# Designing a minibinder for a Dabb family protein

A tryptophan in a loop between a helix and a strand marks this site on a Dabb family protein from Alphaproteobacteria. The starting binder has 81 residues and three helices. All structures and outcomes here are computed predictions, not measurements.

Target: MRASLLAGTLALASCAMSVQAEPDTEPHLTHNVFFELKDKDETAVQSLVDACYEYLAPHEGIVYFSAGPRHTDYKREVNDLNFDVALTIVFEDTAAQDAYQVTEPHLQFIEEFNENWASVRVFDSLAPSGSD

Starting binder: SSAEAREARRLFDEAEAKFRRLMREKRELGVGDEPAFQEEYLKVVKEFVRIFFRLKKLEAEGDEDAARLLEEVEEIPKQLI

Predicted complex (target, then binder):
Amino acid sequence: MRASLLAGTLALASCAMSVQAEPDTEPHLTHNVFFELKDKDETAVQSLVDACYEYLAPHEGIVYFSAGPRHTDYKREVNDLNFDVALTIVFEDTAAQDAYQVTEPHLQFIEEFNENWASVRVFDSLAPSGSD
Amino acid sequence: SSAEAREARRLFDEAEAKFRRLMREKRELGVGDEPAFQEEYLKVVKEFVRIFFRLKKLEAEGDEDAARLLEEVEEIPKQLI
């Protein structure tokens, strides 16, 4: 009774573990950037948003891309209001992020727009790639 | 020219020293969100990007010292925005 139950349980657990050994997926890297501008005029805000799409969106290994102005109607106590444009890029892995950082379009974006940045805050996080 | 590449080296060394000081201050003092820190950080970012494009131009003109320095400069953008 004792030996047969233990052996059977281990064999079933081993089979379940084998079925769970699906192909590995690399964790995605989420790169969040929050820009505070010196000149917060609507045209300047839109120009930075447009530049994010022109210069940054056409990179290899991007799973998701979003850039936009702060939604000024949202002023809850938990909202941080100290930014004017948010950029979110989800890269398929850290190697894609590393490659992005050194590209000429990325550096050109910085060169053309940095004069109007009062602050830039960057938050990088890893997440399982189980969702498309 | 070699003279231009040597000047770019000097500017790079100065910018890198400022960058390393700023990163130490951010890590040790937690000042990364302060306006004064952000102002200095963004000046250093501008300096690195300017040096990068200057070196790209010199490399295209056949300057081997500029090509070698460009490899060092390219490691810094990995730490930027």

Each mutant is made from and compared with the template, the best design so far. Changes are always in the binder, and the residues they contact are the target's.

## Mutant 1

Gln38, in helix 2, hydrogen-bonds to the target's Val120 backbone, while terminal Ile81 rests against Trp117 and Val120. What happens with glutamate in place of Gln38 and asparagine in place of Ile81?

Prediction: The mutant comes out far behind, with no reliable placement. Added charge and lost hydrophobic packing may both contribute.

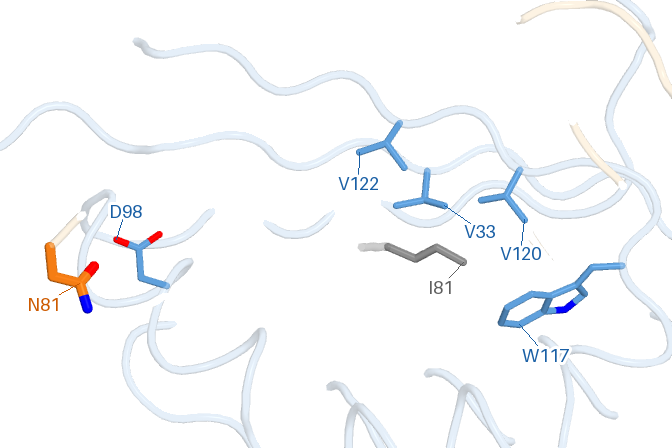
Asparagine (orange) in place of Ile81 (gray), overlaid on the template's pose, with target Trp117 and Val120 among the blue residues. Each close-up shows one of several predicted models, with close polar atoms joined by dashes; some don't hold up in repeat predictions, and the text doesn't count them.

## Mutant 2

Lys56 in helix 2 pairs with target Glu104, and Lys78 in helix 3 touches Gln101 and Val102. What about threonine in place of Lys56 and arginine in place of Lys78?

Prediction: The modelled interface deteriorates. Arg78 adds contact with Asp98, but the salt bridge and binder Leu80's hydrogen bond to Gln101 disappear, probably outweighing it.

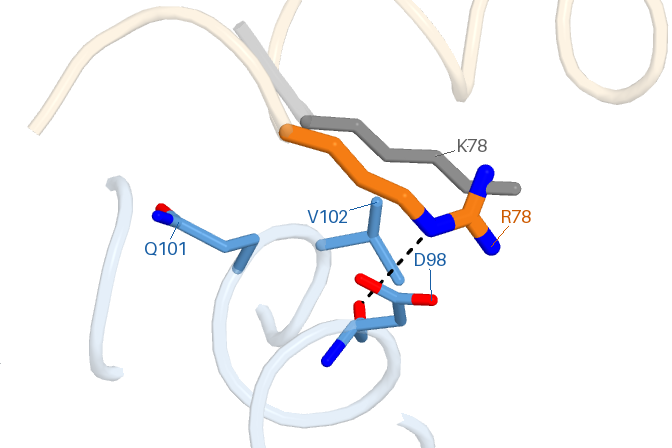
Arginine in place of Lys78, beside target Asp98, Gln101 and Val102.

## Mutant 3

Loop residue Asp33 grazes target Arg121. How does glutamine in place of Asp33 fare alongside asparagine in place of Ile81?

Prediction: Computed affinity falls. Gln33 settles against Arg121, but Asn81 only brushes the target, suggesting that an amide cannot replace isoleucine's hydrophobic packing.

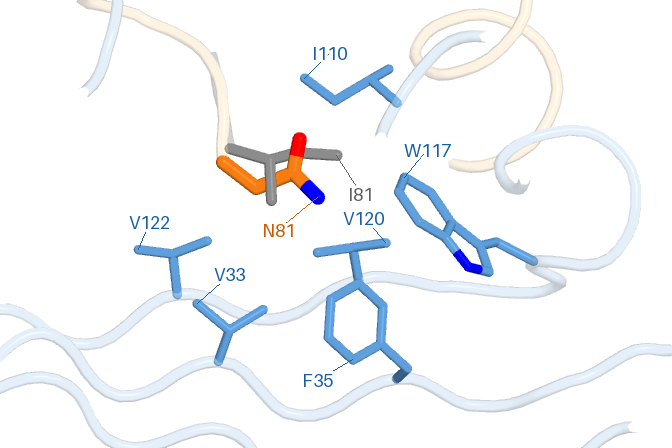
Asparagine in place of Ile81, near target Trp117 and Val120.

## Mutant 4

In helix 2, Leu42 meets target Trp117, and Val49 meets Leu107, Ile110 and Glu111. What follows from isoleucine in place of Leu42 and leucine in place of Val49?

Prediction: The pair is very harmful, leaving no dependable pose. Both positions stay hydrophobic, so shape probably matters.

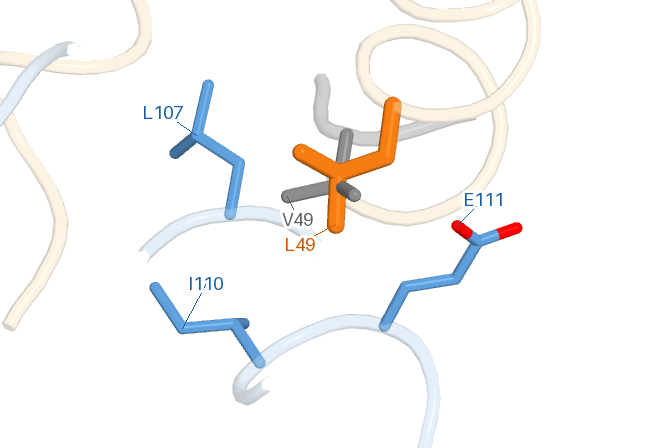
Leucine in place of Val49, with target Leu107, Ile110 and Glu111.

## Mutant 5

Phe53, a turn beyond Val49, lies against target Leu107 and Gln108. What comes of phenylalanine in place of Gln38, arginine in place of Val49 and glutamate in place of Phe53?

Prediction: The mutant comes out behind and docks differently. Phe38 meets Ile110, Asn114 and Trp117, Arg49 pairs with Glu104, and Glu53 has no stable partner. Charges may suit the Leu107 patch poorly.

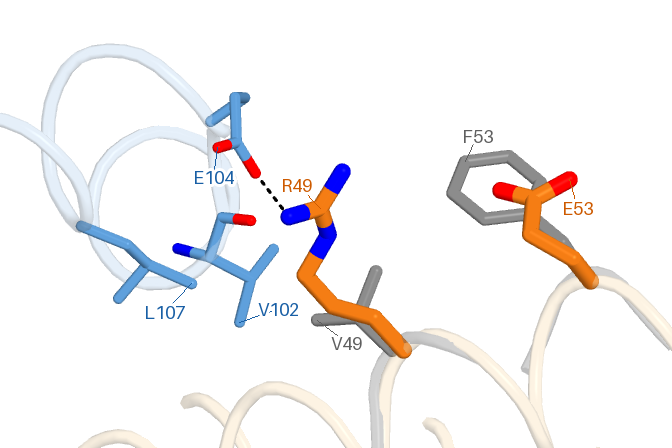
Arginine in place of Val49 and glutamate in place of Phe53, near target Glu104 and Leu107, with the old binder overlaid on the new pose.

## Mutant 6

Leu42 touches target Trp117, and Phe52, also in helix 2, touches Leu107. What about valine in place of Leu42 and tyrosine in place of Phe52?

Prediction: Modelled affinity falls. Tyr52 adds Glu104, while Val42 trades Trp117 for Asn114, perhaps being too short to reach the ring.

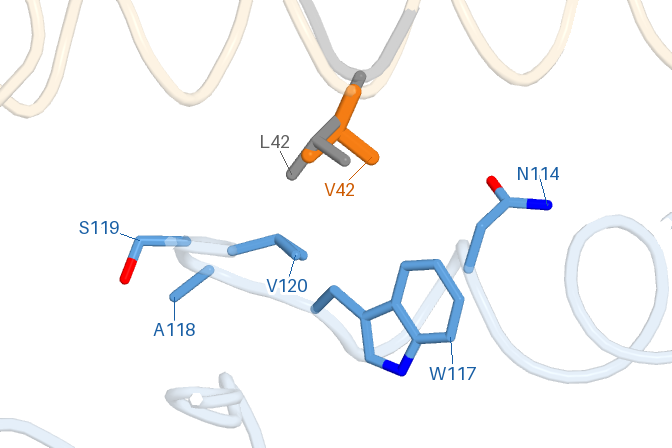
Valine in place of Leu42, near target Asn114 and Trp117.

## Mutant 7

Gln38 bonds to target Val120, and Val45 in helix 2 skims Ile110. How do methionine in place of Gln38 and glycine in place of Val45 fare?

Prediction: Together they are harmful. Met38 keeps contact with Ser119 but loses the hydrogen bond. Gly45 makes no lasting contact and may loosen the helix.

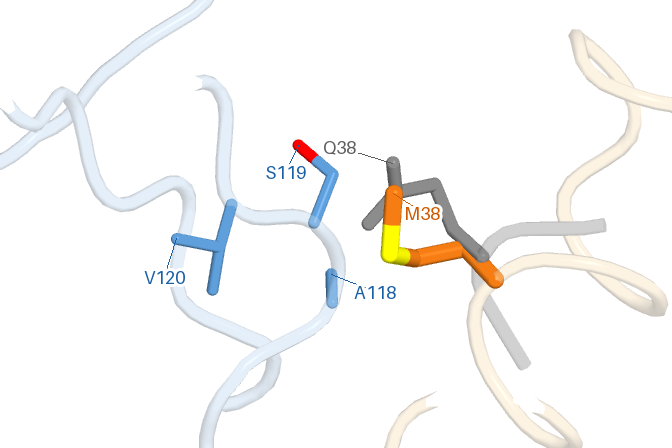
Methionine in place of Gln38, beside target Ser119 and Val120.

## Mutant 8

Tyr41 in helix 2 has no stable partner, while Phe52 touches target Leu107. What happens with tryptophan in place of both Tyr41 and Phe52?

Prediction: The mutant comes out ahead and becomes the template. Trp41 reaches Val120, Trp52 covers Glu104 and Leu107, and binder Leu42 gains Ser119 and Val120. The larger rings seem to outweigh the loss of the binder's Lys56 salt bridge and Pro77 packing.

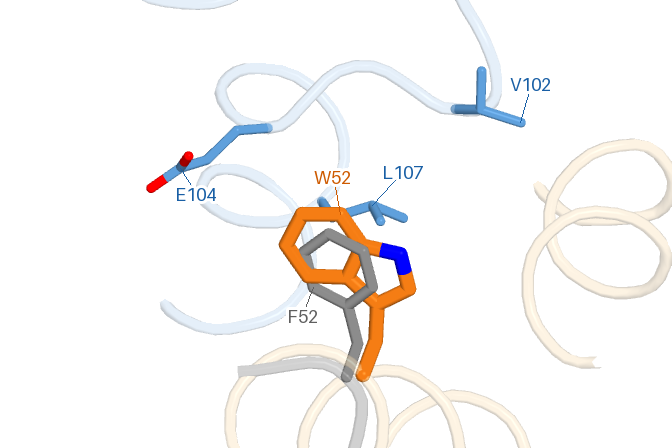
Tryptophan in place of Phe52, beside target Glu104 and Leu107.

## Mutant 9

Val49 sits on target Leu107, Lys78 on Val102, and Ile81 on Phe35, Trp117 and Val120. What about methionine in place of Val49, tyrosine in place of Lys78 and arginine in place of Ile81?

Prediction: The modelled interface deteriorates sharply, and no clear pose emerges. A charge in Ile81's hydrophobic pocket is one plausible cause.

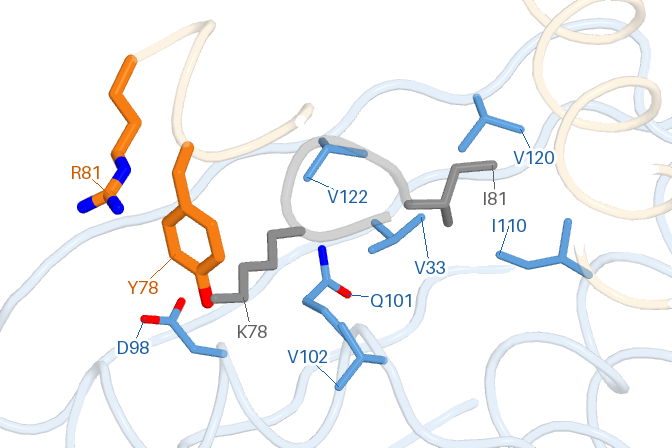
Arginine in place of Ile81 and tyrosine in place of Lys78, overlaid on the template's pose near target Val102 and Val120.

## Mutant 10

Gln38 and Ile81 both engage target Val120, while Pro77 in helix 3 grazes Leu107. What follows from serine in place of Gln38, methionine in place of Pro77 and alanine in place of Ile81?

Prediction: Expected affinity falls. Met77 rests on Leu107, but Ser38 and Ala81 hardly reach the target, probably being too small. Binder Trp41 and Leu42 also lose Val120.

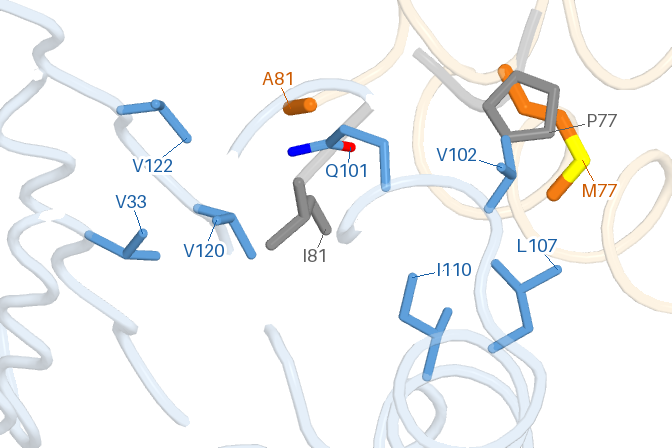
Alanine in place of Ile81 and methionine in place of Pro77, near target Leu107 and Val120.

## Mutant 11

In the tail, Leu80's backbone bonds to target Gln101, and Ile81 fills its pocket. How do tyrosine in place of Leu80 and lysine in place of Ile81 fare?

Prediction: They come out far behind, without a trustworthy pose. The pocket again appears to disfavor charge, though tyrosine may share the blame.

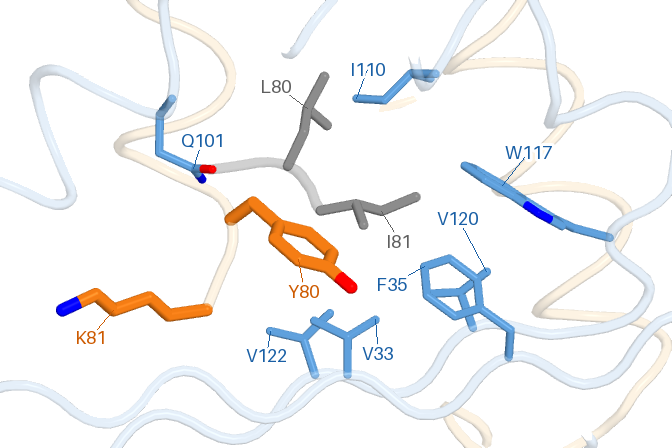
Lysine in place of Ile81 and tyrosine in place of Leu80, overlaid on the template's pose near target Gln101 and Trp117.

## Mutant 12

Gln38 and Leu42 both meet the target strand at Ser119 and Val120. What about threonine in place of Gln38 and methionine in place of Leu42?

Prediction: Computed affinity falls steeply. Thr38 touches Ala118 and Ser119 without the hydrogen bond, Met42 keeps only Trp117, and binder Trp41 loses Val120. A looser hold on the strand is the likely cause.

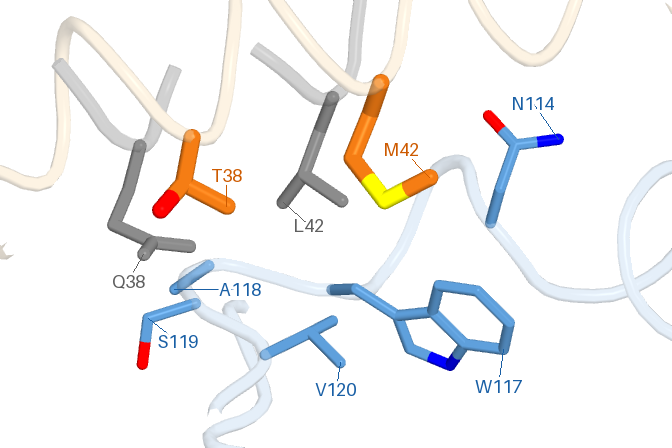
Methionine in place of Leu42 and threonine in place of Gln38, beside target Trp117, Ser119 and Val120.

## Mutant 13

Along helix 2, Leu42 meets target Trp117, Lys46 pairs with Glu115, and Phe53 covers Leu107. What comes of glutamine in place of Leu42, threonine in place of Lys46 and asparagine in place of Phe53?

Prediction: The combination is very harmful, and docking becomes uncertain. Polar side chains probably strip this face of too much hydrophobic surface.

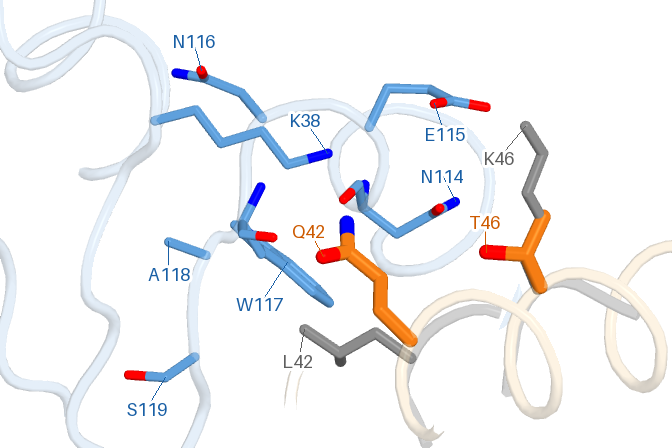
Glutamine in place of Leu42 and threonine in place of Lys46, overlaid on the template's pose near target Glu115 and Trp117.

## Mutant 14

Gln38 bonds to target Val120, and Phe53 lies among Glu104, Leu107, Gln108 and Glu111. What happens with glycine in place of Gln38 and tyrosine in place of Phe53?

Prediction: This mutant lands far behind and cannot be reliably placed. Glycine removes the bonding side chain, and tyrosine's hydroxyl may crowd the target helix.

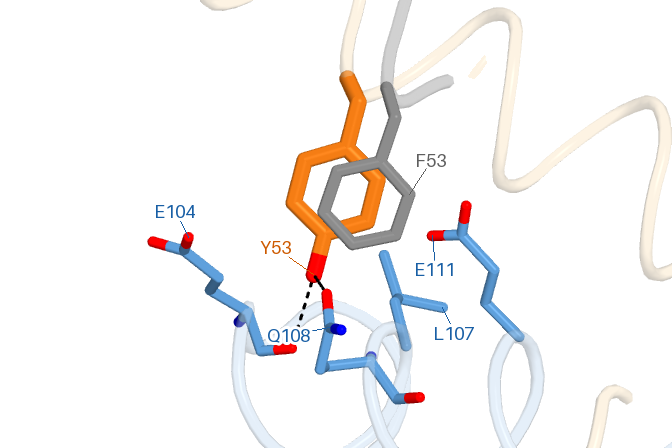
Tyrosine in place of Phe53, with target Glu104, Leu107, Gln108 and Glu111.

## Mutant 15

With Phe53 on the target helix and Ile81 against Phe35, Trp117 and Val120, what about arginine in place of Phe53 and valine in place of Ile81?

Prediction: The modelled interface deteriorates greatly. Arg53 forms salt bridges with Glu104 and Glu111 but leaves Leu107, and Val81 meets Ile110 and Val120 but neither aromatic ring. The charge pairs apparently cannot repay the lost packing.

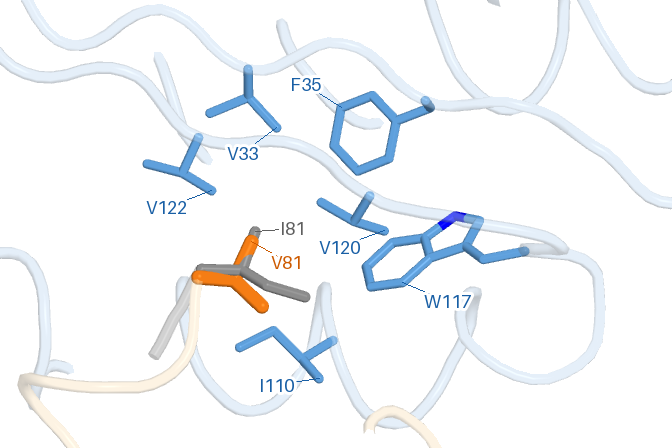
Valine in place of Ile81, near target Phe35, Ile110, Trp117 and Val120.

## Mutant 16

Gln38 and Trp41 both contact target Val120. How do methionine in place of Gln38 and proline in place of Trp41 fare?

Prediction: Expected affinity falls sharply, with no convincing pose. Methionine lacks glutamine's bonding amide, and proline may distort helix 2.

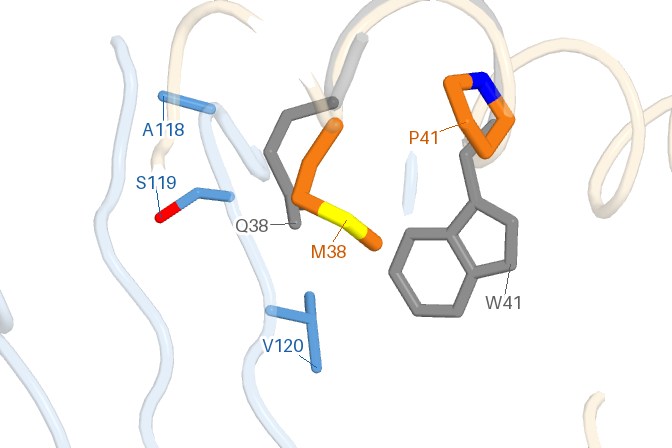
Methionine in place of Gln38 and proline in place of Trp41, overlaid on the template's pose beside target Ser119 and Val120.

## Mutant 17

Ala5 in helix 1 has no lasting target contact, while Lys46 touches Asn114 and pairs with Glu115. What follows from valine in place of Ala5 and leucine in place of Lys46?

Prediction: The modelled interface improves, and both changes enter the template. Leu46 lies against Glu111 and Asn114, and binder Leu42 gains a backbone hydrogen bond to Asn114. Val5 stays off the interface, so leucine's packing is the likelier, though unproven, explanation.

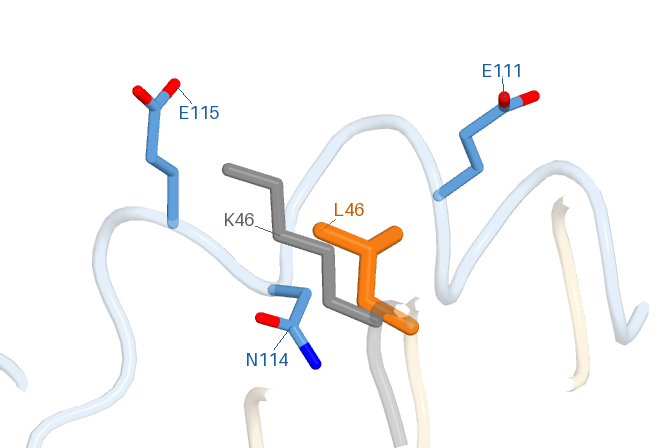
Leucine in place of Lys46, beside target Glu111, Asn114 and Glu115.

## Mutant 18

Arg50 in helix 2 brushes target Glu111, and Ile81 meets Trp117 and Val120. What about methionine in place of Arg50 and valine in place of Ile81?

Prediction: The pair comes out far behind. Met50 rests on Glu111 and Val81 adds Val33, Tyr100 and Ile110, while binder Leu46 loses Asn114 and binder Phe53 loses Glu111. These contacts do not explain so large a drop.

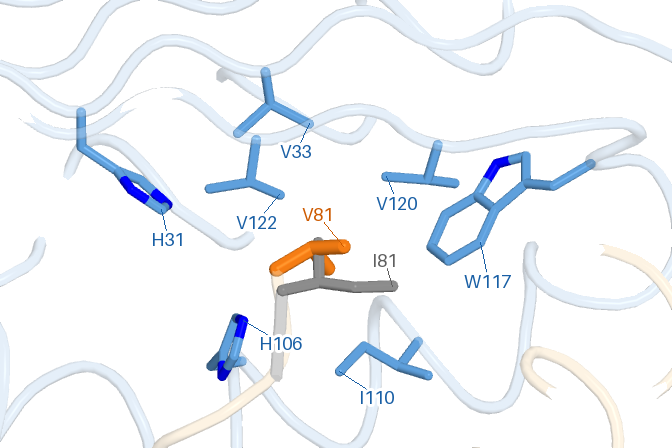
Valine in place of Ile81, near target Val33, Ile110, Trp117 and Val120.

## Mutant 19

Glu74 in helix 3 touches target Val102, while Pro77 and Leu80 now only skim Gln101. What happens with aspartate in place of Glu74, leucine in place of Pro77 and threonine in place of Leu80?

Prediction: The changes are helpful and are kept. Asp74 retains Val102, Leu77 reaches Leu107, and the binder's backbone at 77, 78 and 80 bonds to Gln101. Replacing proline may let this stretch settle closer, although no change is tested alone.

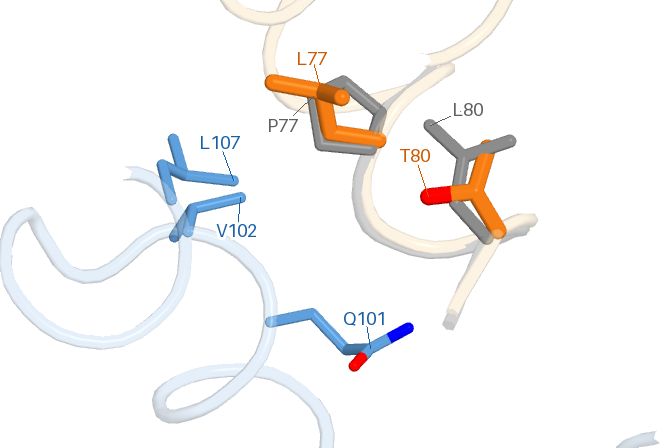
Leucine in place of Pro77 and threonine in place of Leu80, beside target Gln101, Val102 and Leu107.

## What does this target want from a binder?

Mutant 19, which also carries the changes of mutants 8 and 17, is the best overall. It comes out far ahead of the start in the prediction, with a confidently modelled interface.

Final binder: SSAEVREARRLFDEAEAKFRRLMREKRELGVGDEPAFQEEWLKVVLEFVRIWFRLKKLEAEGDEDAARLLEEVDEILKQTI

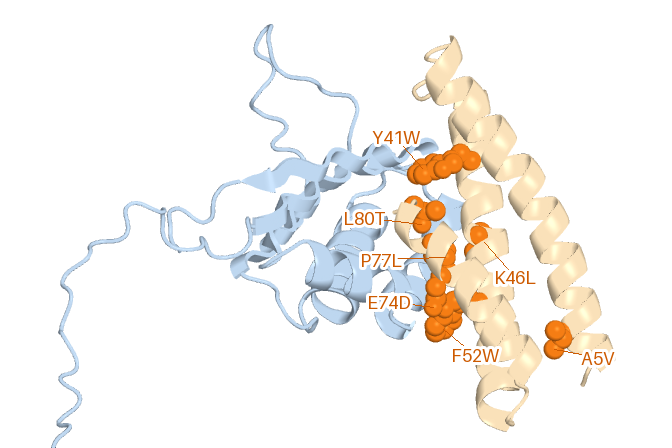
The final complex, with the target pale blue, the binder pale orange and side chains that differ from the start as orange spheres.

The predictions favor a largely hydrophobic face on binder helix 2: Trp41 and Leu42 by the target's Val120 and Trp117, Leu46 against Glu111 and Asn114, and compact Val49 with aromatic Trp52 and Phe53 around Leu107. At one end, glutamine at binder position 38 supplies a hydrogen bond to the target strand. Helix 3 and the tail do best with Leu77 on target Leu107, backbone bonds to Gln101, and Ile81 against Trp117 and Val120.

Because changes came in groups, preferences at single positions remain inferences. Still, every mutant replacing binder Gln38, Leu42, Val49, Phe53 or Ile81 comes out behind, even with similar side chains. The predictions favor keeping those five and avoiding charged or polar groups at position 81, glycine or proline within helix 2, and salt bridges gained at the expense of hydrophobic packing.